# Design review: a nanobody against a gamma-butyrobetaine hydroxylase-like domain

The target is a gamma-butyrobetaine hydroxylase-like N-terminal domain-containing protein from Myxococcota.

Target sequence: MMSDEEVVPIEMRAPEGARVMEIDWSDGTSTRHPHVVLRGFCPCAHCQGHQGPIQWAGDFEGASLDITSIEEVGSYAVRIAWGDGHATGIYTWRHLRALGPLGEGSLDDARNARFGR

Starting nanobody, numbered sequentially along the chain: QLQLVESGGGLVQAGGSLRLSCTASGRSWGMGWFRQGPGKEREFVALILVESGNTYYADSVKGRFTISRDNAKNTLYLQMNSLKSEDTAVYYCAAFQFDEEERELTPYWGKGTRVTVSS

Predicted complex (target, then binder):
């Protein structure tokens, strides 16, 4: 069994227009990330402030849910750029994995979820 | 097209050692080793990130296997010590490439090298 700190992505798919990002992990598991959940849990200071848990930042629509690029950051994260120009969120592997359970859940579950920084 | 060529597999007695090598034709975000034992699915063994040099290991091989890379030769190594019969598998070299504009991280695989650990 591997700890979350020792798990990295080995495949990532975010095809244009799909509104879902999929990740296969080194431990053999996979996570599914609806864009609405990724955007709603953007971890940047603009969306979350500087303190407290990462929580639902808002109900985004339209271009705010289009991923235009994904940039690797320091071997531990990706920066996601959105179609509305928002590009300040650094999504660590730990954060992406923590969001995994919301990939099959309702938006009401997402709105109530809280995550560590 | 990225090319990956593994070598170093063979027959070894339990408790023994082997060193696997993999030469890659191009640069990648990370390189690693996976293995597929008889009747099993392919599983993660170890990975090294090219930029940082950070390494990751499956629990089953920690302390026994060491992944390393020679940047100048673009060659990946796996030093396997204290080998067990459970380590019998085809070992695959992998390279992982980010494509920021296509929003993808994609694995590329070698053809594999066979390791057999006899008791």
């Amino acid at each position: 069994m591997m700890s979350d700190e020792e798990v990295v992505p080995i495949e990532m798919r975010a095809p244009e227009g799909a509104r879902v990002m999929e990740i296969d992990w080194s431990d053999g598991t996979s996570t599914r990330h609806p864009h609405v959940v990724l955007r709603g849990f953007c971890p940047c200071a603009h969306c979350q402030g500087h303190q407290g848990p990462i929580q639902w930042a808002g109900d985004f629509e339209g271009a705010s849910l289009d991923i235009t690029s994904i940039e690797e950051v320091g071997s531990y994260a990706v920066r996601i750029a959105w179609g509305d120009g928002h590009a300040t969120g650094i999504y660590t592997w730990r954060h992406l994995r923590a969001l995994g359970p919301l990939g099959e859940g309702s938006l009401d579950d997402a709105r109530n979820a809280r995550f560590g920084r | 097209q990225l090319q990956l060529v593994e070598s170093g597999g063979g027959l070894v007695q339990a408790g023994g050692s082997l060193r696997l090598s993999c030469t890659a034709s191009g640069r990648s975000w990370g390189m690693g080793w996976f293995r597929q034992g008889p009747g099993k699915e392919r599983e993660f063994v170890a990975l090294i990130l090219v930029e940082s040099g950070n390494t990751y290991y499956a629990d089953s091989v920690k302390g026994r296997f060491t992944i390393s890379r020679d940047n100048a030769k673009n060659t990946l190594y796996l030093q396997m010590n204290s080998l067990k019969s459970e380590d019998t598998a085809v070992y695959y070299c992998a390279a992982f490439q980010f494509d920021e504009e296509e929003r993808e991280l994609t694995p590329y695989w070698g053809k594999g090298t066979r390791v057999t650990v006899s008791s």

Nothing here is measured in a lab: both the structures and the effect of each edit are computed predictions.

## The target's I10–M12 strand

The first mutant changes the binder's P to H at position 107, and it comes out far behind the starting baseline in the prediction. P107 rests against target E11, whereas the histidine version cannot be placed reliably on the target. Proline restricts its own backbone, so it may help shape the binder loop as well as supply a compact contact.

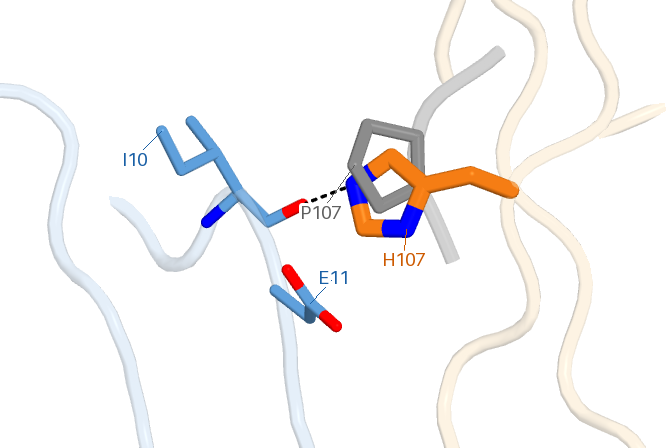
P to H at position 107 beside target I10 and E11, with the old side chain in gray, the new one in orange and target residues in blue. Here and below, any dashes link polar atoms that lie close in one sampled model; a bond that most other predictions lack is treated as absent in the text.

With P to M at position 107, the predicted effect is also strongly negative. The complex is too uncertain to show what replaces the contact with target E11. Neither a polar ring nor a flexible nonpolar chain stands in for proline, which suggests that its geometry matters here, and P107 stays.

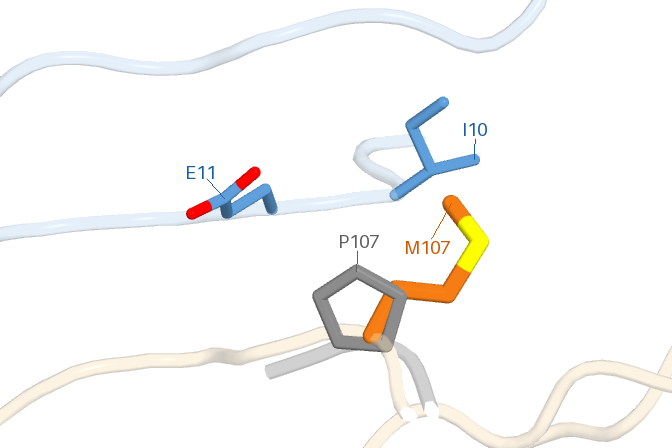
P to M at position 107, with target I10 and E11.

The next mutant combines W to Y at position 29 with L to R at position 105, and the modelled interaction gets much weaker. In the baseline, binder W29 lies against target P9, E72 and W93 and hydrogen-bonds to E72. Binder L105 covers target P9 through M12 and pairs its backbone with that of M12. The mutant has no dependable binding position, and this comparison cannot separate the smaller ring from the added charge. Neither edit is kept.

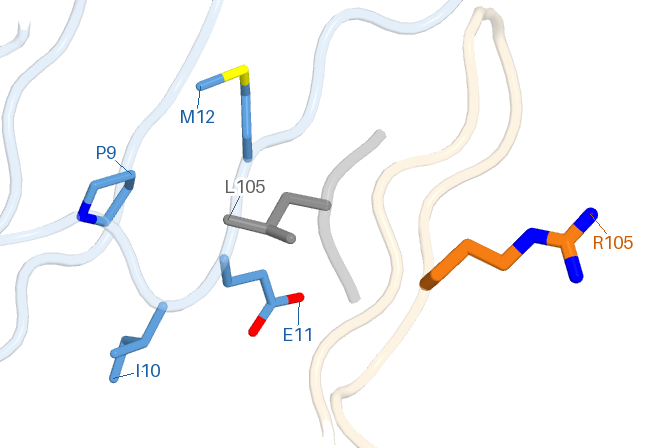
L to R at position 105, laid onto the baseline pose beside target P9, I10, E11 and M12.

## The target surface at A14 and I67–I70

Changing R to P at position 103 puts the mutant far behind in the prediction. Binder R103 hydrogen-bonds to the backbone of target A14, including through its own backbone, and stretches along target A14, E16 and I67 through I70. With proline, no clear arrangement emerges. Proline lacks both arginine's reach and a backbone amide hydrogen to donate, and either loss could explain the result. R103 remains.

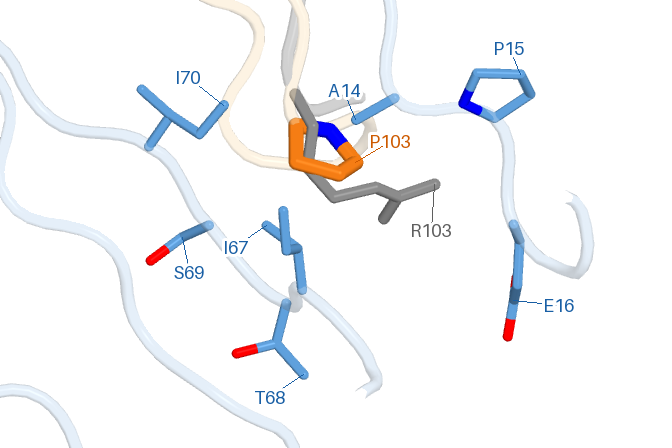
R to P at position 103, with target A14 to E16 and I67 to I70.

Pairing S to T at position 52 with R to P at position 103 has a large negative predicted effect. Binder S52 hydrogen-bonds to target S75, but the mutant's placement is too doubtful to tell whether threonine does the same. The proline alone is enough for a large loss, so this says little about position 52. The baseline is unchanged.

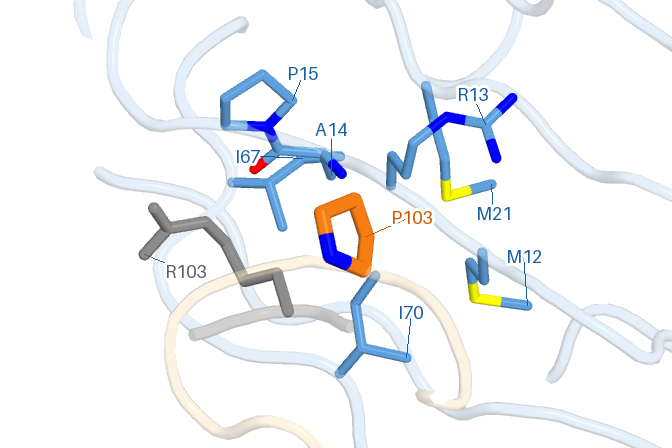
R to P at position 103, laid onto the baseline pose near target M12 to P15, I67 and I70.

## Target I10 and the surface around V8

After an edit of F to Y at position 96, the modelled interaction gets much weaker. Binder F96 sits against the nonpolar side chain of target I10, and with tyrosine the binder finds no convincing position. The only addition is a hydroxyl, which may crowd the site or lack a hydrogen-bond partner. The edit is dropped.

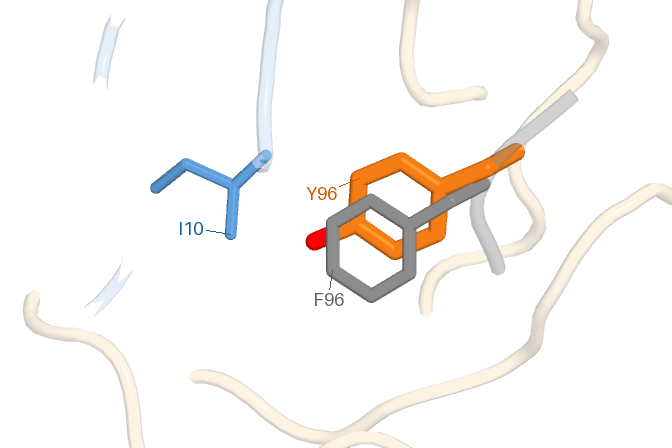
F to Y at position 96, next to target I10.

With F to L at position 96, the mutant comes out ahead in the prediction and becomes the baseline. Leucine keeps the contact with target I10. Elsewhere, binder F44 leaves target M2, and binder D59 loses its hydrogen bond to target M1 but also moves away from the like charge of target E6. A smaller aliphatic group may fit the isoleucine better, although these mixed changes do not establish the cause.

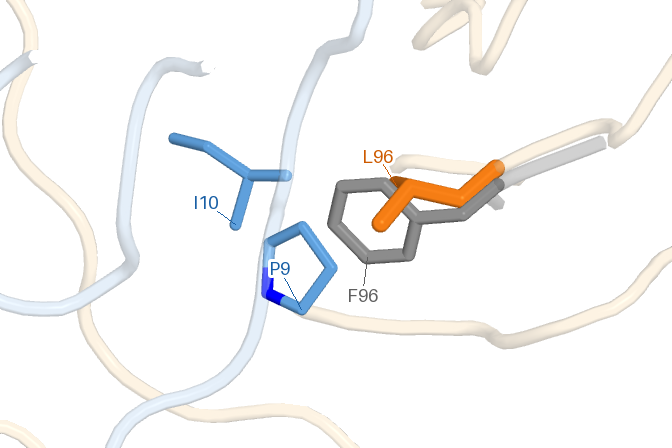
F to L at position 96, with target P9 and I10.

The predicted effect of W to N at position 29 is negative. In the L96 baseline, the binder's tryptophan spans target V8, P9, E72 and W93, while asparagine only grazes E72. Binder F98 gains contact with target E71, and binder R103 loses target T68. A short polar side chain probably leaves too much of this surface uncovered, so W29 stays.

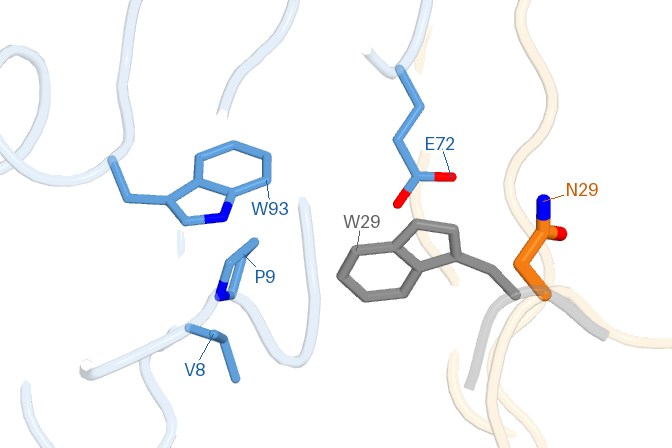
W to N at position 29, among target V8, P9, E72 and W93.

Changing Y to F at position 56 leaves the prediction about level. Both rings lie against target E6 and V8, which suggests that the hydroxyl contributes little. The baseline keeps Y56.

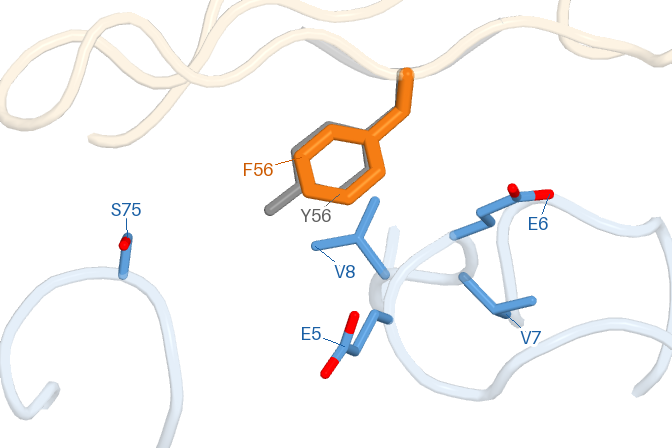
Y to F at position 56, with target E5 to V8 and S75.

With W to K at position 29, the modelled interaction gets weaker. Lysine forms a salt bridge with target E72 but gives up tryptophan's contacts with target V8, P9 and W93. Binder L96 also loses target I10, and binder R103 loses target T68. As with asparagine, the missing ring surface is the likely cost, and a complementary charge does not appear to repay it. The edit is set aside.

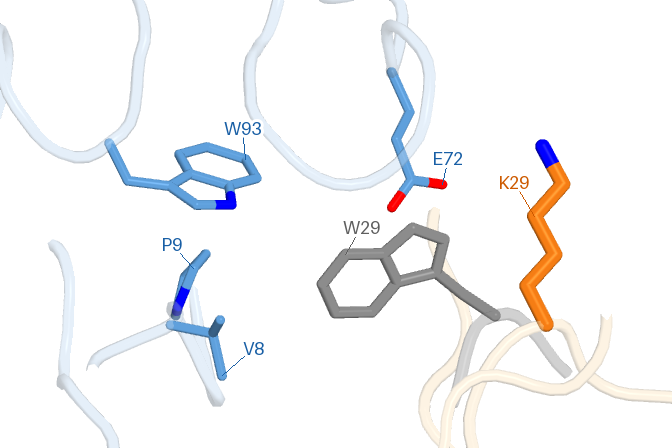
W to K at position 29, facing target V8, P9, E72 and W93.

## The target strands carrying M12 and E72

A mutant with L to M at position 96 and F to H at position 98 comes out far behind in the prediction. In the baseline, binder L96 meets target I10, and binder F98 sits among target M12, I70, E72 and V78. The mutant gives no trustworthy complex. Histidine may be too polar for that largely nonpolar patch, but methionine could share the blame, and neither is kept.

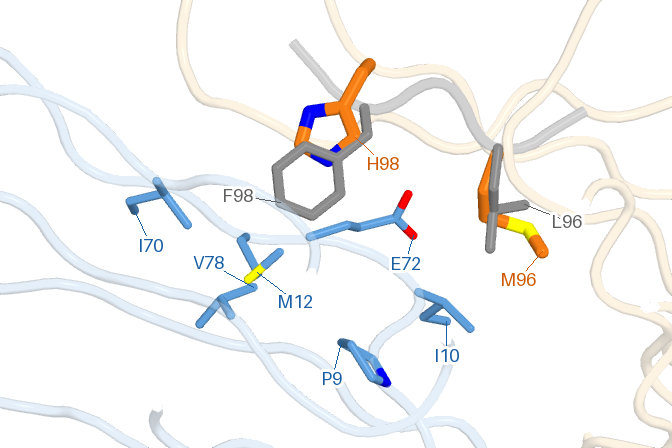
L to M at position 96 and F to H at position 98, with target P9, I10, M12, I70, E72 and V78.

For Y to G at position 56 together with F to Y at position 98, the predicted effect is strongly negative. Glycine removes the ring that meets target E6 and V8, while tyrosine adds a hydroxyl to the ring facing target M12, I70, E72 and V78. Either could be costly, and the binder's placement is too uncertain to distinguish them. Both edits are dropped.

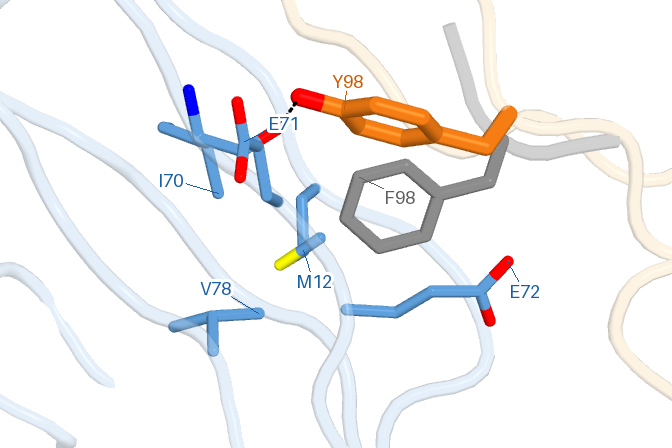
F to Y at position 98, with target M12, I70 to E72 and V78.

Combining Y to F at position 56 with L to F at position 105 makes the modelled interaction much weaker. No reliable contacts can be read for the mutant. The edit at 56 is about neutral by itself on this baseline, so position 105 is the likely source. A rigid ring may not fit where leucine lies along target P9 through M12. The baseline stands.

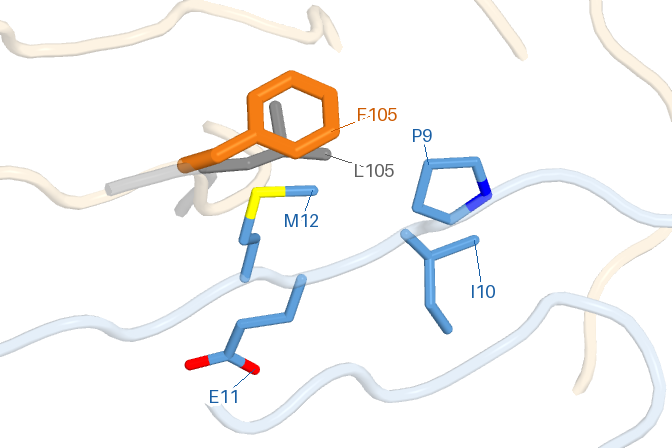
L to F at position 105, along target P9 to M12.

On its own, L to R at position 105 comes out far behind in the prediction and is not kept. The binder no longer settles into a clear position. Although target E11 offers an opposite charge nearby, a long charged side chain seems a poor replacement for leucine against target P9, I10 and M12. This edit could account for the earlier loss alongside W to Y at position 29, leaving the effect of that tyrosine unknown.

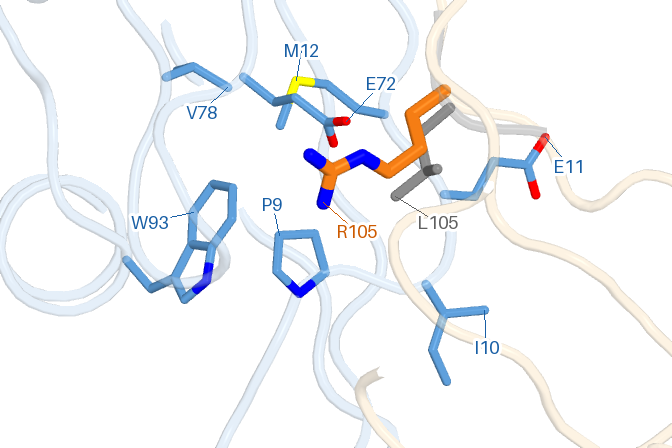
L to R at position 105, with target P9 to M12, E72, V78 and W93.

The edit L to P at position 105 has a large negative predicted effect, again without a well-defined complex. Proline shortens the side chain and cannot donate a backbone hydrogen bond, so it may disrupt the pairing with target M12. Together, the substitutions here suggest that both leucine's shape and its backbone matter. L105 stays.

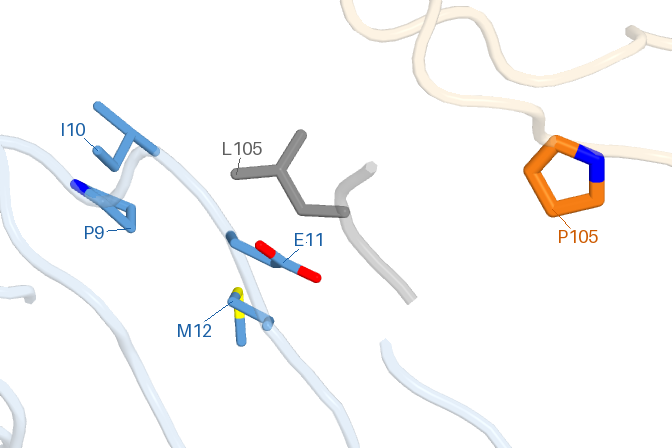
L to P at position 105, laid onto the baseline pose along target P9 to M12.

## The target's I70–S75 strand and loop

With E to S at position 100, the modelled interaction gets stronger, and this mutant becomes the baseline. Binder E100 pairs its backbone with target I70 and lies against I70 and E71. Serine gives up that packing but keeps the pairing and adds a hydrogen bond to the I70 backbone. Binder N54 also gains a hydrogen bond to target S75. The new bonds may explain the gain, as may removing a negative charge beside target E71.

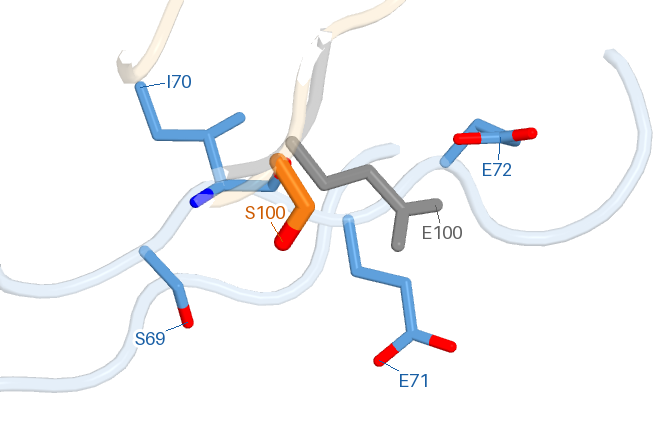
E to S at position 100, beside target S69 to E72.

Changing F to V at position 98 leaves the mutant behind in the prediction. In this baseline, binder F98 presses against target E72 and V78, whereas valine only brushes target I70 and E72. Binder W29 also loses a hydrogen bond to the backbone of target G74, and binder R103 loses its backbone pairing with target A14. Valine is nonpolar but probably too short to fill the site, so F98 remains.

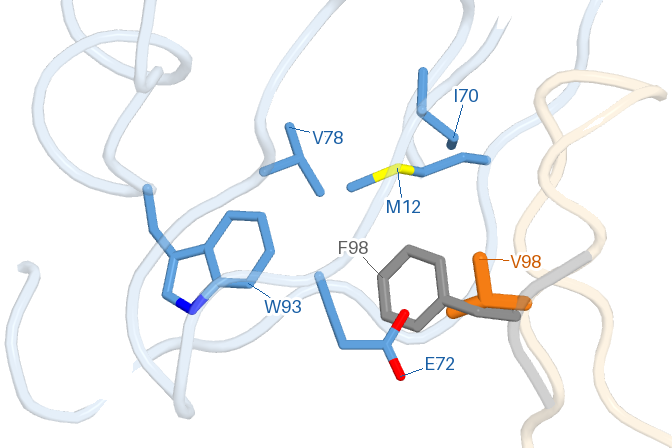
F to V at position 98, with target M12, I70, E72, V78 and W93.

For S to L at position 52 together with E to S at position 104, the predicted effect is positive, and both edits are kept. Binder S52 only skims target S75 in this baseline, while leucine rests against G74 and S75. Position 104 makes only marginal contact with target M12 before and after. Binder W29 loses target V8, and binder N54 loses its hydrogen bond to target S75. Fuller coverage of the loop could help, as could less negative charge near an acidic target, but neither edit is tested alone.

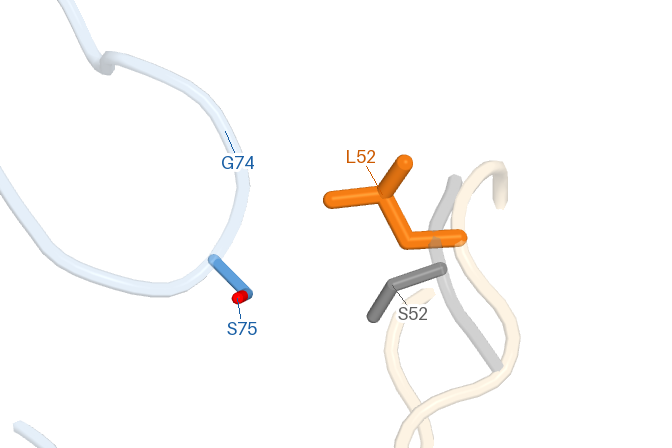
S to L at position 52, next to target G74 and S75.

## The whole interface

The best design carries S to L at position 52, F to L at position 96, E to S at position 100 and E to S at position 104. It comes out far ahead of the start in the prediction, with a confidently modelled interface.

Final sequence: QLQLVESGGGLVQAGGSLRLSCTASGRSWGMGWFRQGPGKEREFVALILVELGNTYYADSVKGRFTISRDNAKNTLYLQMNSLKSEDTAVYYCAALQFDSEERSLTPYWGKGTRVTVSS

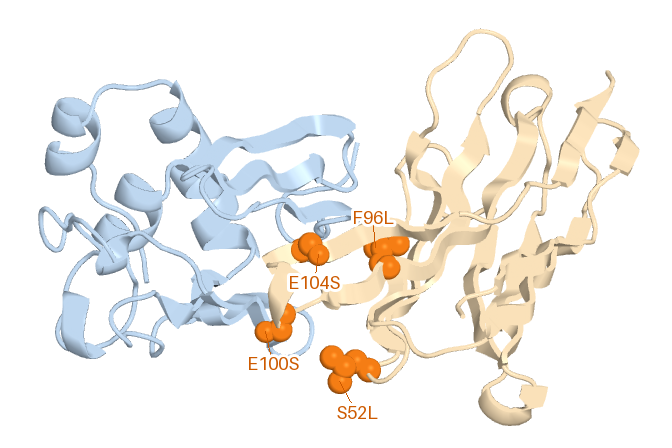
The final complex, with the target in pale blue, the binder in pale orange and the side chains that differ from the start as orange spheres.

The predictions favor a binder loop that pairs its backbone with the target's: S100 with target I70, R103 with target A14, and L105 with target M12. They favor keeping arginine's long reach at 103, leucine's shape at 105, and proline at 107 beside target E11.

Around that loop, they favor nonpolar side chains sized to each site. These are tryptophan at 29 over target P9, E72 and W93, phenylalanine at 98 against target E72 and V78, and leucine at 96 against target I10. Serine is preferred to glutamate at 100, and either tyrosine or phenylalanine serves at 56. Leucine at 52 and serine at 104 are supported only as a pair. Binder F34, F44, L49, D59 and K62 also touch the target in the final model, with K62 forming a salt bridge to target E6, but no mutant tests them.

The predictions argue against proline at 103 or 105, arginine or probably an aromatic ring at 105, histidine or methionine at 107, and tyrosine at 96. They also disfavor shrinking 98 to valine and trading the ring at 29 for a small polar or charged group, even one that makes a salt bridge.